# Design review: a minibinder for a JAB domain-containing protein

The target, a JAB domain-containing protein from Myxococcota (possibly one domain of it): MSGSVPAIRPEHLASIYRHAQATFPKECCGFILGASGDAPAQLVECENWQDKYHAVDPETFPRTAERAYMFGAKDTRRLADSFDGETPATIIYHSHPRVGAYFSEEDTRAALSAGWAVDYLVVDCQEDHVAGAVLFRREGQAFVEVARFPGERG

The starting 66-residue binder: MSEKQKKFVRFLKKLFNDEENKDEDFEEFDISDDDSDEALAAKIHAAFSSLFSYDEFLEIVIEYRK

Co-folded model of the target and the binder:
């Protein structure tokens, strides 16, 4: 296979889409831990902590969960620790309610600051269906589309 | 420190001064009053790595504890 075809299991993509629809109009988020030995890749659906942090201090966290996501500390620690283990994370995902599956300047800044070697899946989540998803990969200081996935009715 | 770092100091004060949730927040962030500045910065960096570098968090923690 000459191109990079990201290995997202169909059952994981379906679960991600359900997670996005169930969370609408808020952003959902989570990650995929890579396979190890006989163990398959693992989908980790996470709670979006953005509204909790917004409630603590809207000056520091001005966006609500409808327009941003943050992992909780335990989920971020699990994600970060995976890179030193046998099942490093391969994908971080989040959904965009209504606005489409693009990688914003804010998404780029956050991803560059974190510095993890993962691809980012952005789900285009509409009120009554998922319109699709786009996978982005770091290239230099930017993130470029490397795959697209068809949508489905919610 | 940048203005974003100063805002985050204030956020930490609000987050960790809530006595009703202190035990749950300390458990969630894996922090203790006995953590060194470096240990606390590492733990906060682990939770918020998309926002600042470790060195920036060390500046934040030092200011937060003053």
């Amino acid at each position: 296979m000459s191109g990079s075809v990201p290995a997202i299991r169909p059952e994981h993509l379906a679960s991600i889409y359900r997670h996005a629809q169930a969370t609408f109009p808020k952003e959902c988020c989570g990650f995929i831990l890579g396979a190890s030995g006989d163990a398959p890749a693992q989908l980790v659906e996470c709670e979006n902590w953005q509204d909790k942090y917004h409630a603590v201090d809207p000056e520091t966290f001005p966006r609500t969960a409808e327009r941003a996501y943050m992992f909780g500390a335990k989920d971020t620690r699990r994600l970060a620790d995976s890179f030193d283990g046998e099942t490093p994370a391969t994908i971080i995902y989040h959904s965009h309610p209504r606005v489409g599956a693009y990688f914003s300047e804010e998404d780029t800044r956050a991803a560059l600051s974190a510095g993890w070697a993962v691809d980012y899946l952005v789900v285009d989540c509409q009120e009554d269906h998922v319109a699709g998803a786009v996978l982005f990969r770091r290239e230099g200081q930017a993130f470029v589309e490397v795959a697209r996935f068809p949508g489905e009715r919610g | 420190m940048s203005e974003k770092q100063k805002k985050f100091v204030r956020f930490l004060k609000k987050l960790f001064n809530d006595e009703e949730n202190k035990d749950e927040d300390f458990e969630e962030f894996d922090i203790s009053d006995d953590d060194s500045d470096e240990a606390l910065a590492a733990k906060i960096h682990a939770a918020f790595s998309s926002l600042f570098s470790y060195d920036e968090f060390l500046e934040i923690v030092i200011e937060y504890r003053k």

The site combined an aromatic-rich patch (target W49, Y53, V56, F61 and M70), a polar edge (D57, E59 and T60), and two further stretches, A73 to R77 and R109 to W116. The binder reached it through helix 1, helix 2, the end of helix 3 and the following loop.

None of these binders was made or assayed, and all structures and binding effects are predictions. Each mutant was built on the best design so far and compared with it.

## F48W and S50I

With F48W and S50I, the complex was predicted to form far less readily. In the binder's loop, F48 had rested against target Y53, F61 and M70. Tryptophan hydrogen-bonded to Y53 but lost the other two, which may have outweighed isoleucine's added packing on target A114 and W116.

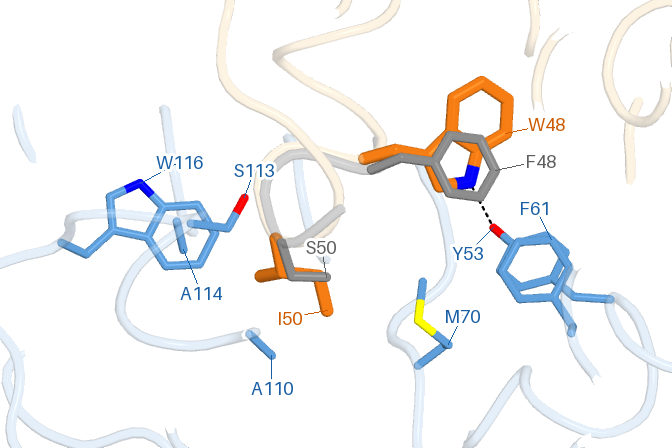
F48W and S50I near target Y53, F61, M70, A114 and W116, with old side chains gray, new ones orange and target residues blue. Dashes in these pictures mark polar contacts in a single prediction; the discussion ignores those that don't recur across predictions.

## A47T and S49W

Swapping in A47T and S49W left a weaker predicted binder. Threonine, in helix 3, still touched target A73. Tryptophan lay against target S113 and A114 but gave up the loop's backbone hydrogen bond from position 49 to S113, a possible cost of its bulk.

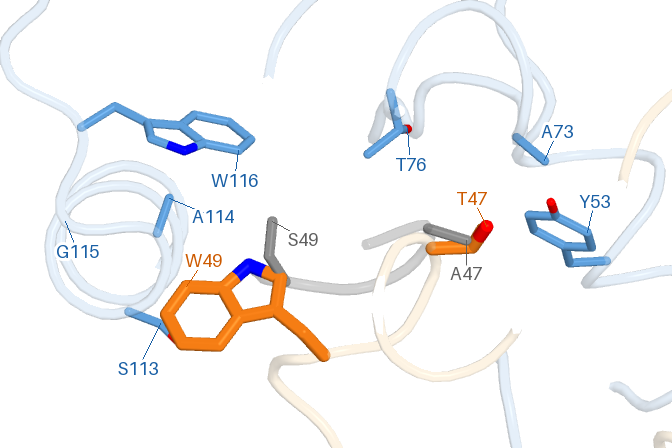
A47T and S49W near target A73, S113 and A114.

## A46M and L51I

Introducing A46M and L51I improved predicted binding. In helix 3, alanine had only grazed target T76, whereas the longer methionine lay against T76 and R77. Isoleucine kept leucine's contact with target F61. The added packing was a plausible cause, though neither change was tried alone. Both were carried forward.

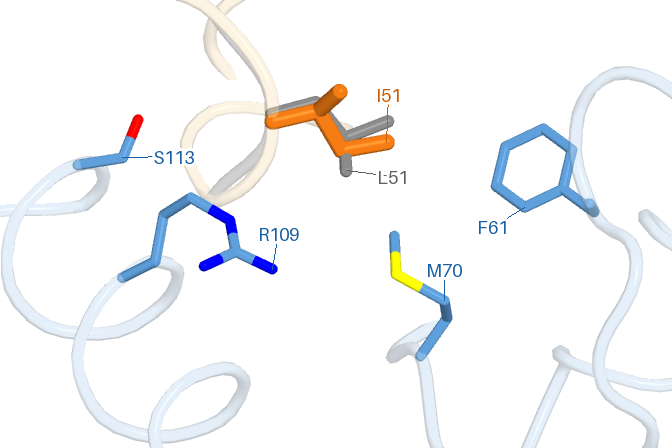
L51I near target F61 and M70.

## F8W and F11M

F8W and F11M were expected to weaken the complex greatly. In helix 1, tryptophan preserved position 8's contacts with target T60 and F61. Methionine kept most of F11's neighbors but lost target Y53, suggesting that a flexible chain was a poor substitute for the ring.

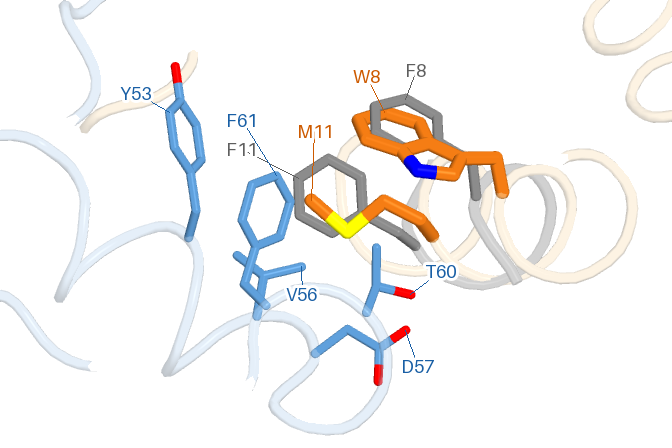
F8W and F11M near target Y53, T60 and F61.

## F11D and A47L

When F11D and A47L went in, predicted affinity fell sharply, and no reliable bound arrangement emerged. Aspartate probably suited F11's place poorly, bringing negative charge among nonpolar groups and close to target D57. Leucine may also have crowded target A73.

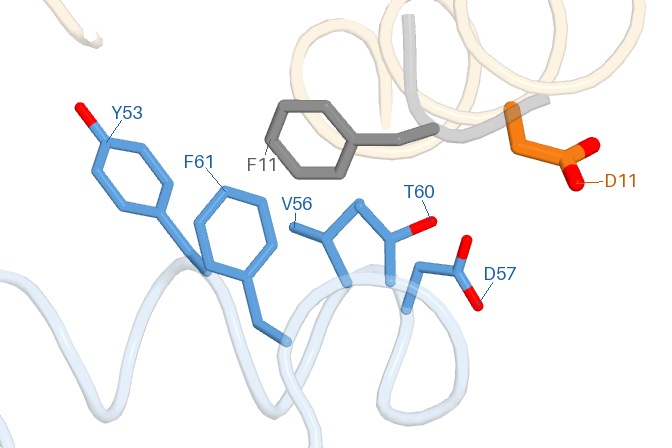
F11D overlaid on the earlier design's pose, near target Y53, D57 and F61.

## E28R and S50P

E28R and S50P were predicted to be highly detrimental, leaving the binder's placement uncertain. In helix 2, E28 had accepted hydrogen bonds from the backbone of target A73 and K74, which arginine's side chain cannot do. Proline may also have distorted the loop beside target A110.

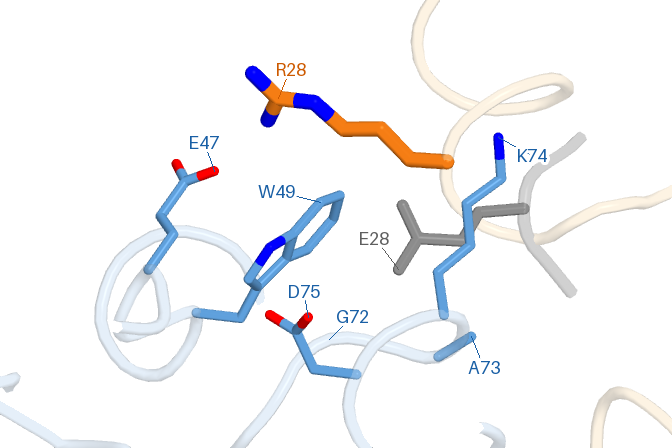
E28R near target W49, A73 and K74.

## L15G and F48K

With L15G and F48K, the complex was expected to form much less readily, and it could not be modelled with confidence. Glycine removed the helix 1 side chain that had touched target V56. Lysine put a charge where F48 had met target Y53, F61 and M70. Either could have been damaging.

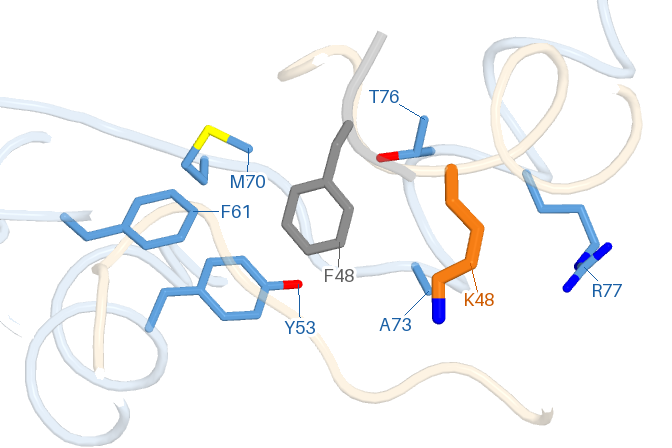
F48K overlaid on the earlier design's pose, near target Y53, F61 and M70.

## L15Q and E28Y

Swapping in L15Q and E28Y gave a much weaker predicted binder. The polar glutamine made no lasting contact where leucine had met target V56. Tyrosine lay against target A73, K74 and R77, but that packing apparently could not replace glutamate's hydrogen bonds.

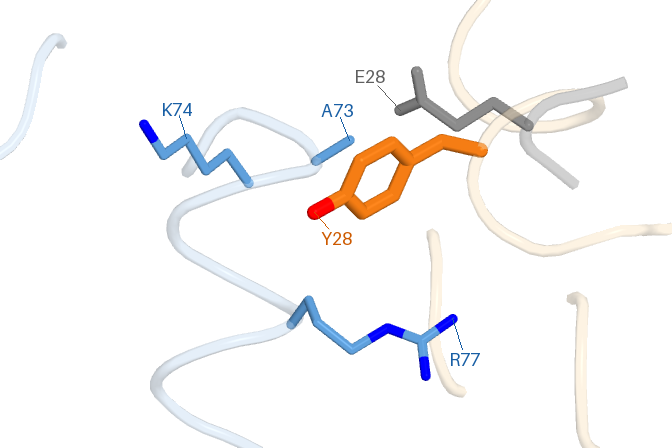
E28Y near target A73, K74 and R77, with the old binder overlaid on the new pose.

## F29K and I51N

Introducing F29K and I51N brought a steep decline in predicted binding, with no dependable docking. Binder F29 had covered target Y53 and A73, and binder I51 had touched target F61. Charged and polar replacements probably matched these surfaces poorly.

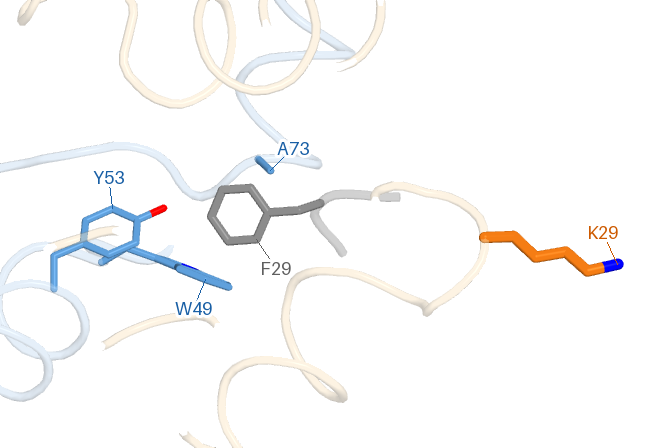
F29K overlaid on the earlier design's pose, near target Y53 and A73.

## S49V and S50T

S49V and S50T were expected to strengthen the complex. Valine kept the backbone hydrogen bond to target S113 and packed against A114 and W116, though serine's backbone bond to A114 was gone. Threonine stayed on target A110 and restored position 50's backbone bond to S113. These small, branched side chains may have filled the space while steadying the loop. Both joined M46 and I51 in the best design so far.

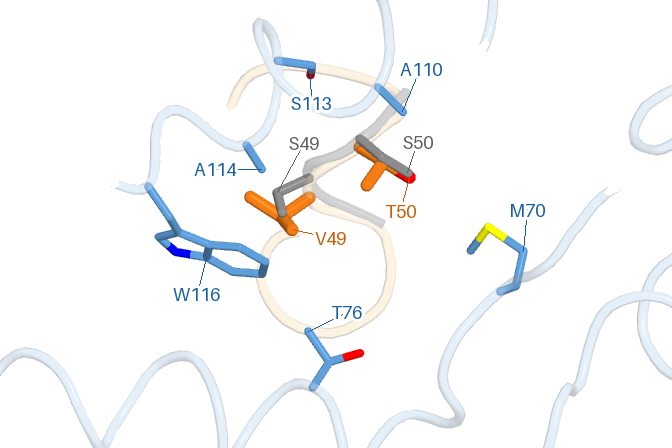
S49V and S50T near target A110, S113, A114 and W116.

## N21M and E28D

When N21M and E28D went in, predicted affinity dropped steeply, and the binder found no convincing position. Its loop residue N21 had made no consistent target contact. Aspartate kept E28's charge but was perhaps too short to reach the backbone of target A73 and K74.

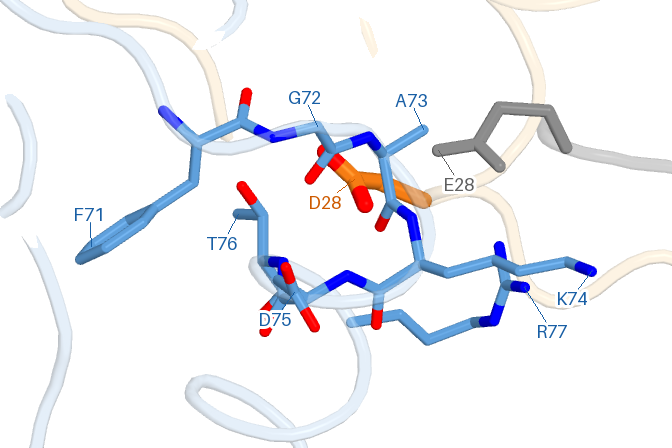
E28D overlaid on the earlier design's pose, near target A73 and K74.

## E27Y and F48W

E27Y and F48W were predicted to be very harmful to binding. Tyrosine gave up helix 2's salt bridge from E27 to target K74 and found no steady partner. Tryptophan again hydrogen-bonded to target Y53 while losing F61 and M70, reinforcing the inference that phenylalanine fitted better.

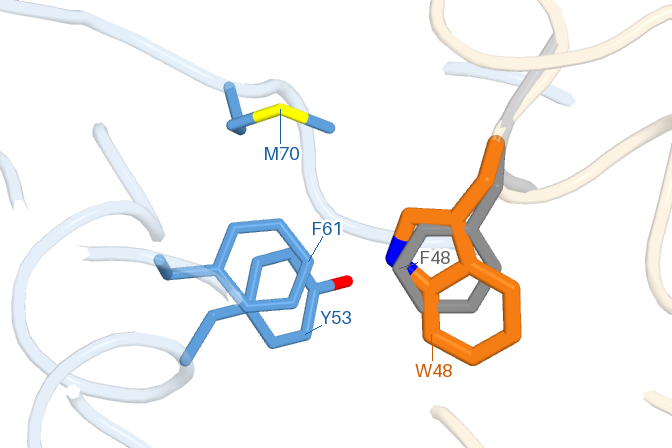
F48W near target Y53, F61 and M70.

## K7H and D30Y

With K7H and D30Y, the complex was predicted to form less readily. Histidine kept helix 1's backbone bond to target T60 and added packing there, while tyrosine lost the binder loop's faint contact with target R77. These differences explained little, but binder E28 also lost its hydrogen bonds to target A73 and K74.

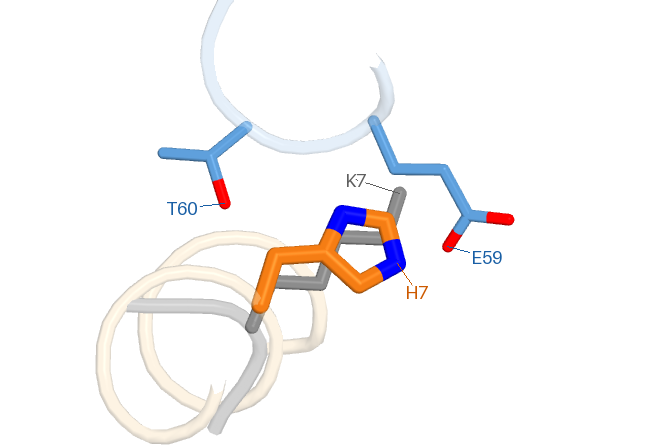
K7H near target E59 and T60.

## F11M and E28D

Swapping in F11M and E28D left a far weaker predicted binder. Methionine again missed target Y53. Aspartate touched target K74 and bonded to R77 through its own backbone, but lacked glutamate's hydrogen bonds and its packing on target W49 and A73, consistent with insufficient reach.

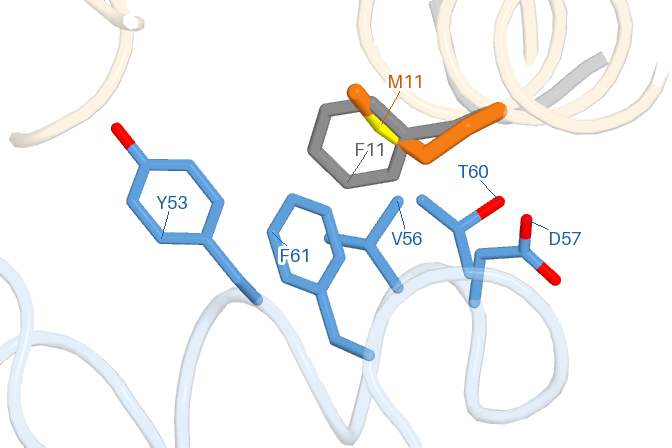
F11M near target Y53, V56 and F61.

## F29A and V49L

Introducing F29A and V49L produced a large decline in predicted binding. Leucine reproduced valine's contacts with target S113, A114 and W116. Alanine kept target A73 and gained a backbone bond to R77 but lost Y53, and neighboring binder E28 slipped off target W49 and A73. The missing ring was the likelier cause.

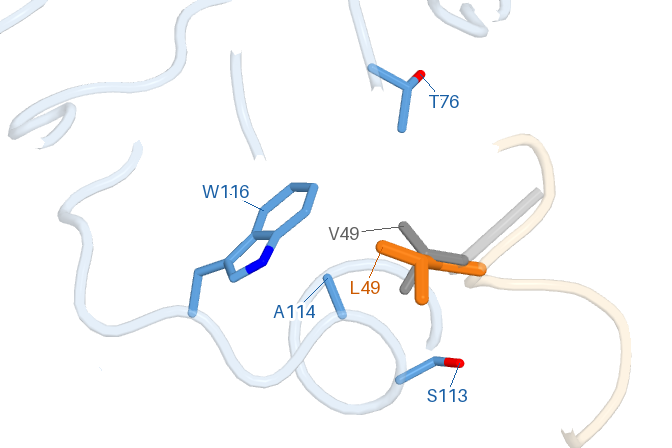
V49L near target S113, A114 and W116.

## E27S and E28L

E27S and E28L were expected to weaken the complex. Neither new residue held on to the target, so the salt bridge to target K74 and the hydrogen bonds to its backbone and that of A73 disappeared. The contacts did not explain why this cost less than the earlier mutants at position 28.

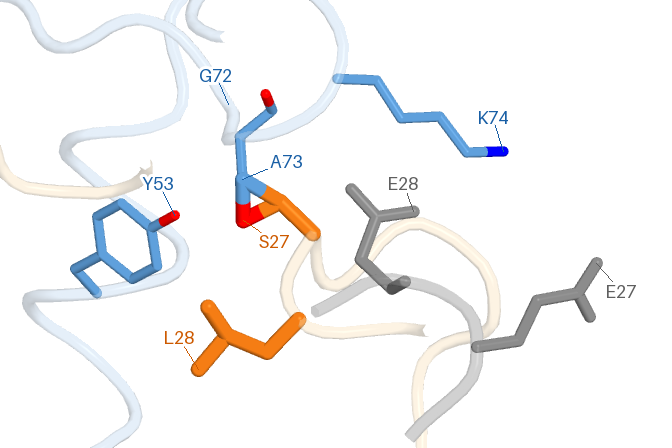
E27S and E28L near target A73 and K74, with the old binder overlaid on the new pose.

## F8Q and E28M

When F8Q and E28M went in, predicted affinity fell heavily. Glutamine lost the ring's packing on target T60 and F61. Methionine touched target W49 but could not supply glutamate's hydrogen bonds, so helices 1 and 2 probably both loosened their hold.

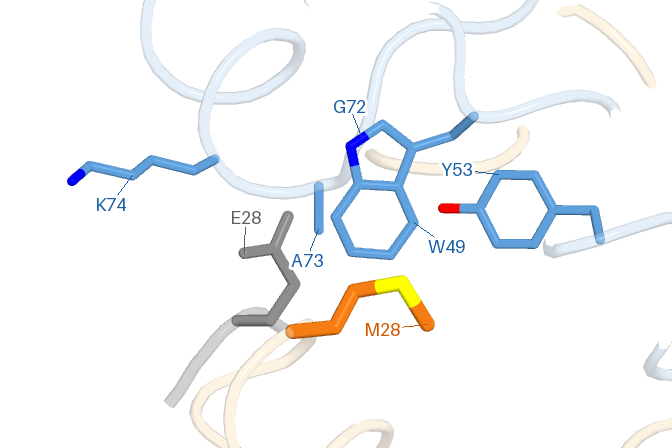
E28M near target W49, A73 and K74.

## E27F and E28L

E27F and E28L were predicted to be detrimental. Phenylalanine traded the salt bridge to target K74 for packing on W49, K52, Y53 and V56, while leucine only brushed target A73. Binder F29 also left target Y53. The new nonpolar surface apparently did not repay these losses.

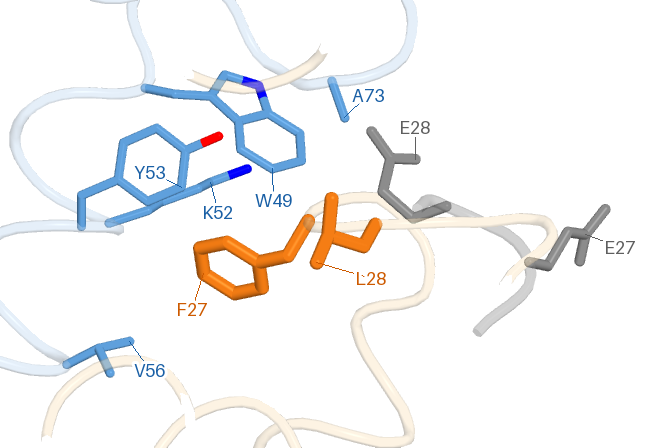
E27F and E28L near target W49, Y53, V56 and A73, with the old binder overlaid on the new pose.

## F11I and E27W

With F11I and E27W, the complex was predicted to form far less readily. Isoleucine kept target D57, T60 and F61 but missed Y53 and V56, suggesting that hydrophobicity alone was insufficient at position 11. Tryptophan lost the salt bridge to target K74 and gained no stable contact.

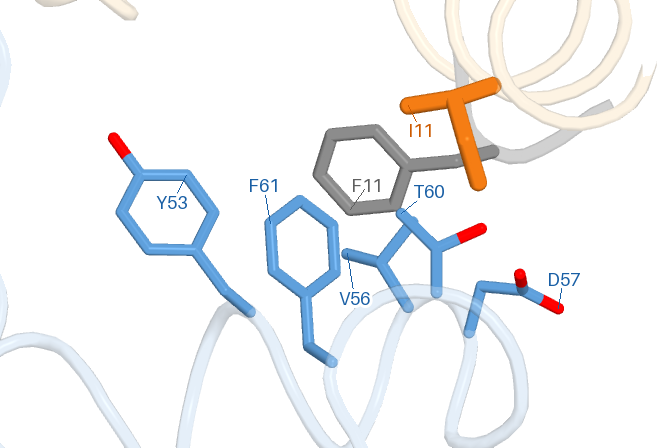
F11I near target Y53, V56 and F61.

## The final design

The best design overall carried A46M, S49V, S50T and L51I. It was predicted to bind better than the starting binder, with a confidently modelled interface.

Its sequence: MSEKQKKFVRFLKKLFNDEENKDEDFEEFDISDDDSDEALAAKIHMAFVTIFSYDEFLEIVIEYRK

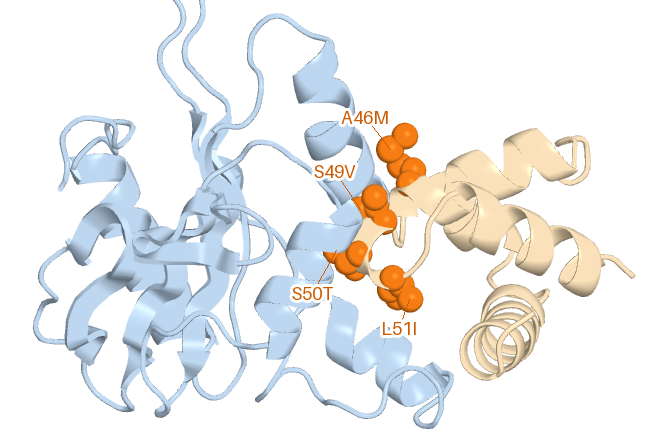
The whole final complex, with the target pale blue, the binder pale orange and side chains that differ from the start as orange spheres.

## What this target wants

Because changes came in pairs, single-position preferences remain inferences. The predictions favored phenylalanine at binder positions 11, 29 and 48, all meeting target Y53, with F8 and I51 covering target F61 and L15 against target V56. They also favored glutamate at binder position 28, with the length and chemistry to hydrogen-bond to the backbone of target A73 and K74. Binder E27 and K14 supplied salt bridges to target K74 and D57, respectively.

The predicted gains came around the end of binder helix 3: methionine at 46 reaching target R77, beside a retained alanine at 47, and compact, branched residues at 49 and 50 packing on target A110, A114 and W116 while keeping backbone bonds to S113.

The predictions argued against polar or charged residues on the aromatic patch, tryptophan at binder positions 48 or 49, smaller substitutes for the phenylalanines, and trading E28's hydrogen bonds for extra packing.